Student: The target is the ribosomal silencing factor RsfS from Peptoclostridium: MNDEIRSLVKTIYESIDDKLGEDIKILNLSGLSPIADYFVIATAGSDRQAKAIVKEIEDNLAKRGVFARGREGLASAAWILLDFGDIIVHIFKGEERKFYDLERIWKDAKDEKIENL

The starting nanobody, numbered sequentially along its chain, is: QVQLQESGGGLVQAGGSLRLSCAASGSSFIIIAMDWDRQAPGKQRELVATINNGGDTRYADSVKGRFTISRDNAKNTVYLQMNSLKPEDTAVYYCNALTSDIFGIVSQYWGQGTQVTVSS

Computed backbone of the complex, before any changes:
């Protein structure tokens, strides 16, 4: 496992947690996707909180010279996607996470625990 | 790339029905969800109906009980059955799809839109 990628995932997790993002899940896609190694998925309770989470992630990764290759507001901005290449971050507002259910679509991915990073 | 082709729009009298279709084609992708949105003249685009990968649906309050979204997975096609149409339903209806490719990239694609006009 690339230690730099795992360290970045940990930074993303901590950034989300610092802004009180909920139900943070890390999916390990190694062996399933030839490009993306991890999804990081979290829930925000409001638009303001979602924006704060995104800013925190981007600011902390920028300190390490890592920048999003793309940012998208999906489903009328109720779902924010940050593309860091090997790591894709999904911030869902409220109940949108259960509706889109990426976790079911990618059910074969390993649910990675933060302590294993 | 995913391409979306809408059909089924037209002119209908109030109280009538129309069925819109949106066919998705292109490279191999997983469809996460498909939506119908509409935009009336001088108004902002609004979500009308959504169907997710598992077949669960959501509707705008203004169309609940009158519109039904459904999906034919074999054809990668989503339908919007519009019953009890009102002049207020007059708009350009847009299909859009959220997809995930084999690399885990999520993308959104839009159709060109189809006009629905409801007359008194």

Tutor: All the structures and outcomes here are computed predictions rather than measurements, and real binding may differ.

Student: What happens on swapping the binder's isoleucine 102 to aspartate, in CDR3?

Tutor: It scores about level with the starting design, which stays in place. Neither has a reliable position on the target, so no contacts show what trading a hydrophobic side chain for an acidic one does.

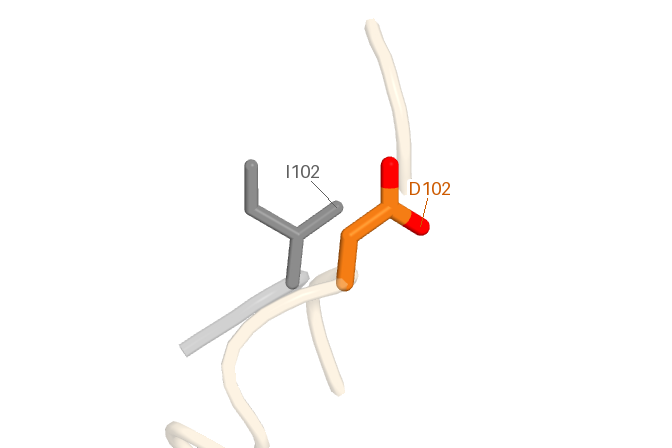
Isoleucine 102 to aspartate, with the old side chain gray and the new one orange; target residues, blue in the close-ups, are too distant to appear here. Only one of the repeated predictions is pictured each time, with dashes for its possible hydrogen bonds; the text counts only contacts that most of the models share.

Student: And arginine 58 to tyrosine, in CDR2?

Tutor: That scores below the start. An aromatic ring replaces a flexible, positively charged side chain, but the placement is uncertain before and after, so I can't name a lost contact.

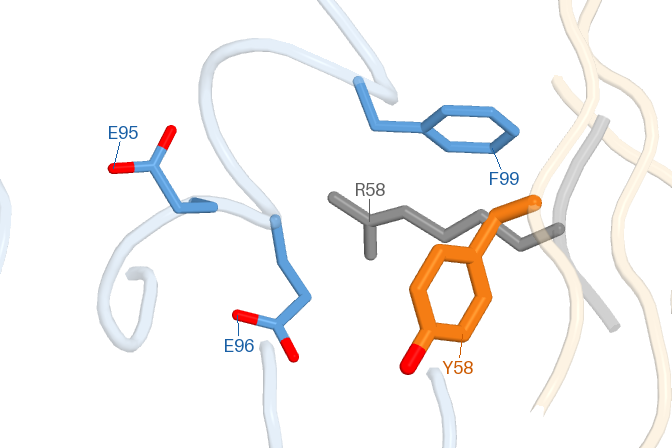
Arginine 58 to tyrosine, with the target's Glu95, Glu96 and Phe99.

Student: What about arginine 58 to leucine?

Tutor: This design also scores below the start. Leucine is shorter and purely hydrophobic, and the binder still has no dependable pose.

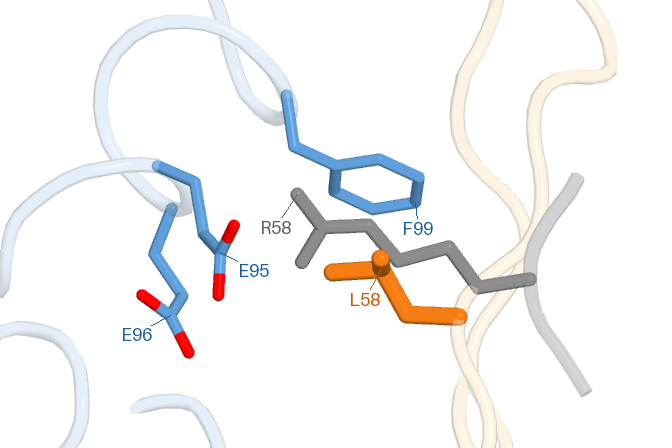
Arginine 58 to leucine, beside target residues Glu95, Glu96 and Phe99.

Student: How does glycine 54 to glutamine fare, also in CDR2?

Tutor: It scores on a par with the start and isn't kept. Adding a polar side chain where there was none leaves the docking unresolved.

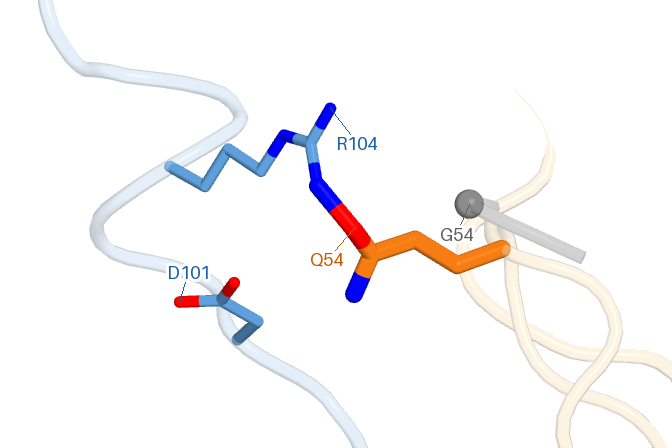
Glycine 54 to glutamine, with the target's Asp101 and Arg104.

Student: Suppose asparagine 52 to tyrosine comes together with arginine 58 to isoleucine?

Tutor: The pair scores below the start. With both CDR2 swaps made at once and no trustworthy pose, neither can be singled out as the cause.

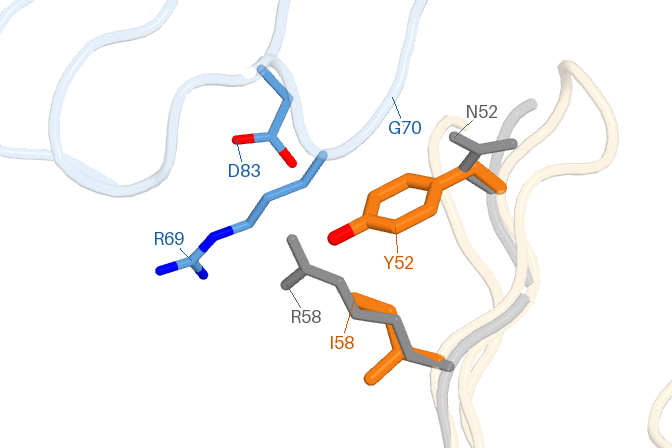
Asparagine 52 to tyrosine and arginine 58 to isoleucine, superimposed on the old binder, with the target's Arg69, Gly70 and Asp83.

Student: And arginine 58 to methionine?

Tutor: It scores below the start, again without a settled position. Methionine keeps much of arginine's length and flexibility but is neutral, like the other replacements here. That suggests the positive charge matters, though no contact confirms it in these designs.

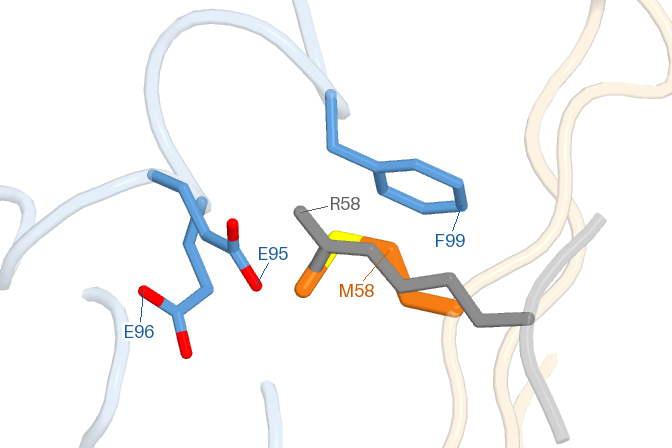
Arginine 58 to methionine, near the target's Glu95, Glu96 and Phe99.

Student: What comes of asparagine 52 to serine with glycine 104 to histidine?

Tutor: This design scores far above the start and becomes the best design so far, with both swaps carried forward. The binder now has a credible pose. Ser52 in CDR2 rests against the target's Phe99. His104 in CDR3 lies against the target's Leu29, Phe39 and Trp106, and hydrogen bonds to its Asp108.

A small serine may let CDR2 approach closely, while histidine offers both a flat ring for hydrophobic neighbors and nitrogens for hydrogen bonding. Since they arrive together, neither gets the credit alone.

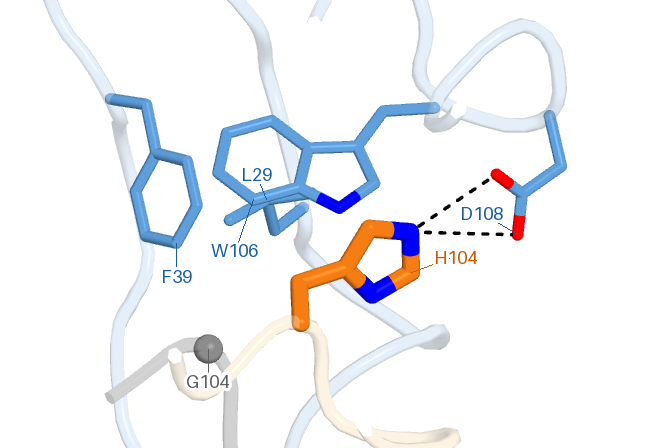
Glycine 104 to histidine, with the target's Leu29, Phe39, Trp106 and Asp108.

Student: What does isoleucine 102 to aspartate do in this background?

Tutor: Here it scores above the best design so far, and it is kept. Ile102 only grazed the target's Leu32, whereas Asp102 sits against Pro34 in the same target loop. The binder's Val106 also gains contact with the target's Leu81. Meanwhile, the binder's Ile32 leaves the target's Leu102, its Leu98 leaves Leu74, and its Ser100 loses a hydrogen bond to Trp106.

Aspartate may suit a partly exposed spot better than isoleucine, but these mixed changes don't fully explain the gain. The same swap made no difference in the starting design, so its value depends on context.

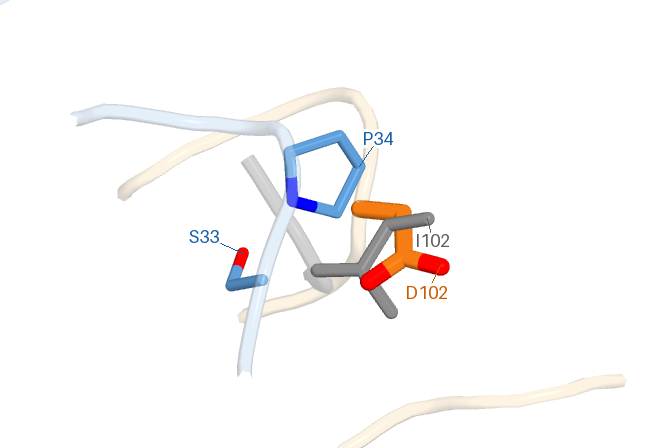
Isoleucine 102 to aspartate, with the designs superimposed, beside the target's Ser33 and Pro34.

Student: How about serine 52 to aspartate?

Tutor: It scores far below the best design so far. Ser52 both touches the target's Phe99 and hydrogen bonds to its backbone, and with aspartate the pose becomes unreliable. A larger, charged group probably fits poorly so close to an aromatic residue.

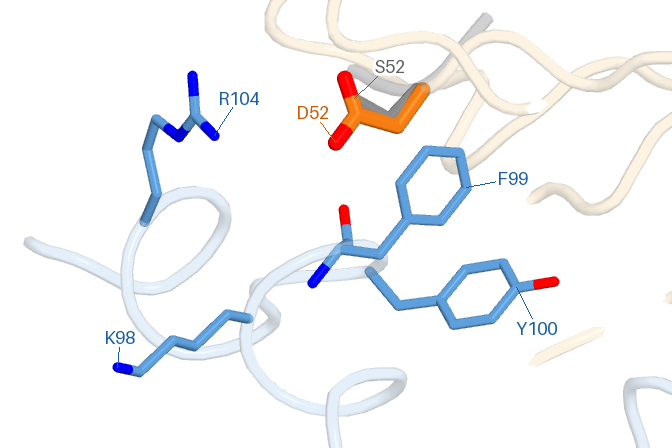
Serine 52 to aspartate, with the target's Lys98, Phe99, Tyr100 and Arg104.

Student: And histidine 104 to alanine?

Tutor: That design scores far below the best design so far. Since Asp102 arrived, His104 has only brushed the target's Ile35, whereas Ala104 nestles against its Phe39 and Trp106. Elsewhere, the binder's Ile32 and Leu98 regain the target's Leu102 and Leu74, and its Phe103 meets Pro34. However, the binder's Asp102 loses Pro34 and its Ile105 loses Ile35.

Histidine's own contacts don't account for such a drop. It may instead help hold CDR3 in an arrangement that serves its neighbors.

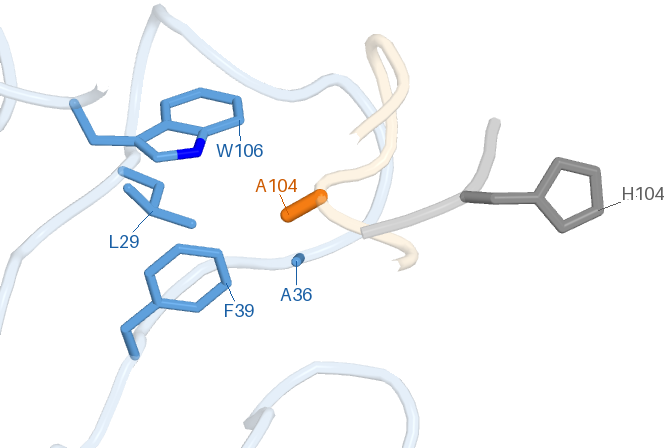
Histidine 104 to alanine, with the designs superimposed, among the target's Leu29, Ala36, Phe39 and Trp106.

Student: What about serine 52 to glutamine?

Tutor: It scores far below the best design so far. Gln52 keeps both the contact with the target's Phe99 and the backbone hydrogen bond, but the binder shifts. Its Asp102 comes away from the target's Pro34, while its Ile32 and Leu98 return to Leu102 and Leu74, and its Ser100 again hydrogen bonds to Trp106. The longer side chain seems to keep its local interactions at the expense of the overall fit.

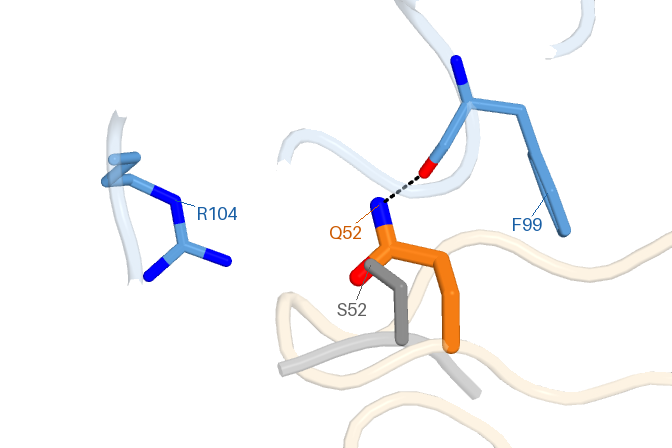
Serine 52 to glutamine, with the target's Phe99 and Arg104.

Student: How does arginine 58 to serine turn out?

Tutor: This one scores far below the best design so far. Arg58 forms a salt bridge with the target's Glu96 and lies along Phe99, and with serine there is no longer a convincing pose. Serine has neither the charge nor the reach for that double role. Losing the charge could also explain the earlier swaps at this position.

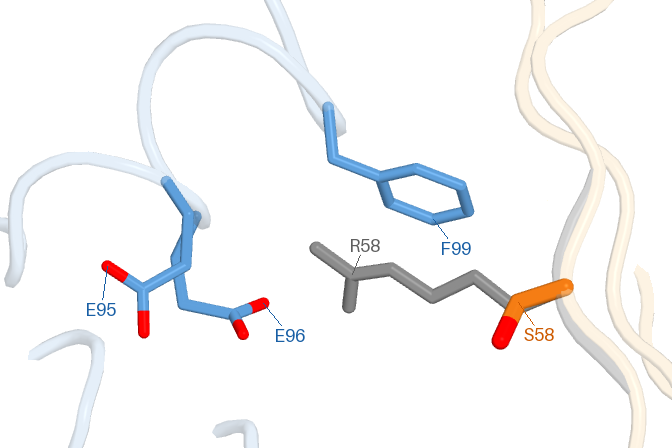
Arginine 58 to serine, with the designs superimposed, near the target's Glu95, Glu96 and Phe99.

Student: And serine 52 to lysine?

Tutor: Lysine scores far below the best design so far. The placement that let Ser52 touch and hydrogen bond to the target's Phe99 gives way to an uncertain one. Acidic, neutral and basic replacements have all done badly, and all are larger than serine, so size is the likeliest common cause.

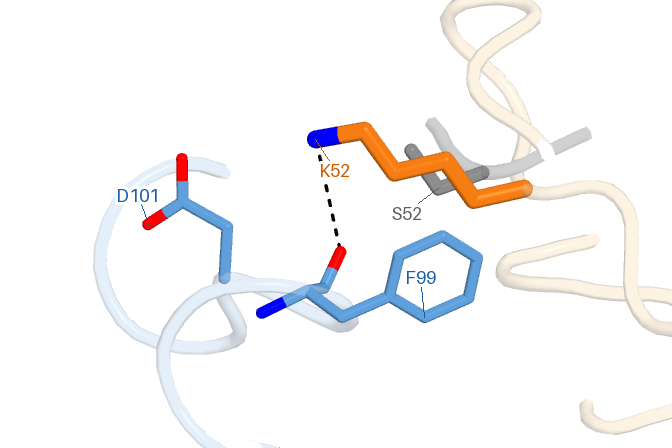
Serine 52 to lysine, with the target's Phe99 and Asp101.

Student: What does threonine 57 to valine do, in CDR2?

Tutor: It scores about the same as the best design so far, so threonine stays. Both similarly shaped side chains only skim the target's Phe99, and the hydroxyl appears to matter little.

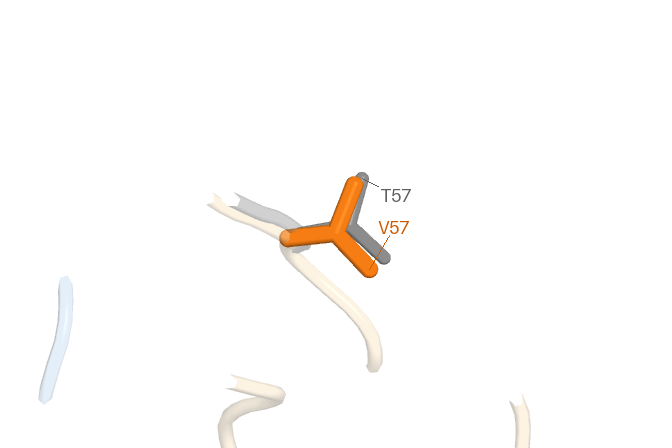
Threonine 57 to valine, with no target residue near enough to be drawn.

Student: And valine 106 to threonine, in CDR3?

Tutor: It scores above the best design so far and takes its place. The binder's Val106 lay against Leu74, Trp79 and Leu81 on the target's strands. Thr106 gives up Leu81 but keeps the other two, and adds a hydrogen bond to the target's Glu72. Threonine probably suits this border between hydrophobic and charged surface because it has a methyl for one side and a hydroxyl for the other.

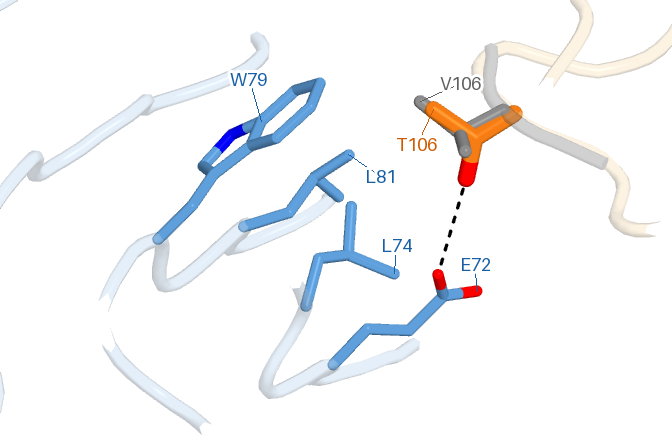
Valine 106 to threonine, with the target's Glu72, Leu74, Trp79 and Leu81.

Student: What about phenylalanine 103 to tyrosine, also in CDR3?

Tutor: It scores level with the best design so far and isn't carried forward. Either ring makes only glancing contact with the target's Ile35, and the added hydroxyl finds no evident partner.

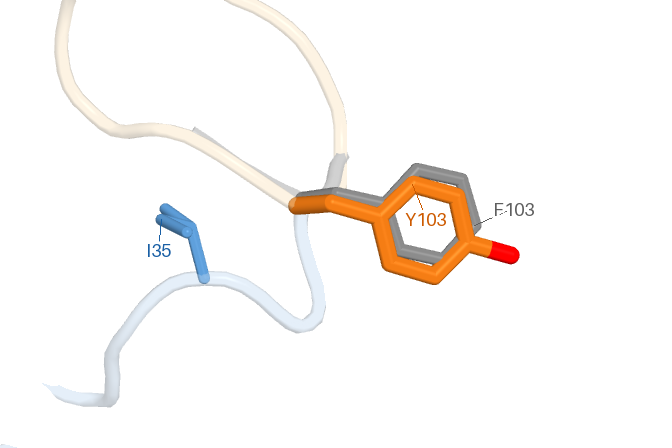
Phenylalanine 103 to tyrosine, beside the target's Ile35.

Student: Which design comes out best overall?

Tutor: The one carrying Ser52, Asp102, His104 and Thr106. It scores far above the start, and its interface is predicted with confidence. Its sequence is: QVQLQESGGGLVQAGGSLRLSCAASGSSFIIIAMDWDRQAPGKQRELVATISNGGDTRYADSVKGRFTISRDNAKNTVYLQMNSLKPEDTAVYYCNALTSDDFHITSQYWGQGTQVTVSS

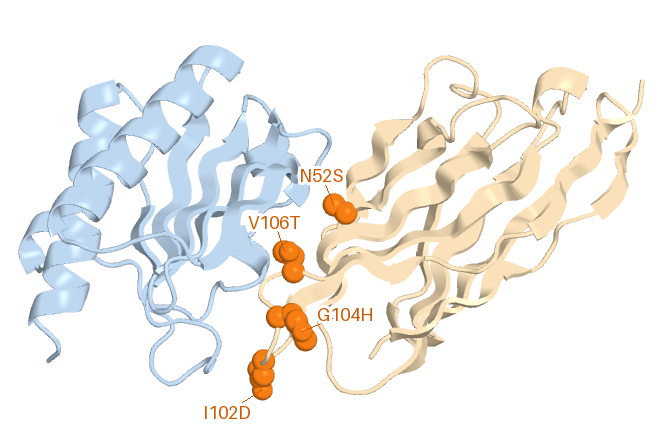
The whole final complex, with the target pale blue, the binder pale orange and the side chains that differ from the start as orange spheres.

Student: So what does this target want from a binder?

Tutor: The predictions favor a CDR2 fitted closely around the target's helical Phe99. That calls for a small hydrogen-bonding serine at binder position 52 and an arginine at 58 that also reaches the target's Glu96. The binder's Thr50 and Asp56 flank Phe99, and its Asn53 hydrogen bonds to the target's Arg104.

In CDR3, they favor threonine at 106, joining the target's Glu72 to the hydrophobic patch of Leu74 and Trp79. They also favor aspartate at 102, against the target's Pro34, and histidine at 104, whose role may be indirect.

Other contacts are largely hydrophobic and untested by swaps. The binder's Ile105 meets the target's Ile35, Leu81, Asp83 and Ile88, while its Leu98 and Ser100 meet Trp79 and Trp106, respectively. In CDR1, Ile30 and Ile32 cover the target's Ile105, with Ile32 also reaching Trp79, and Ala33 touches Tyr100.

Binder positions 57 and 103 tolerate the conservative swaps tried. What the predictions argue against is a larger side chain at 52, a neutral one at 58, or trimming His104 to alanine.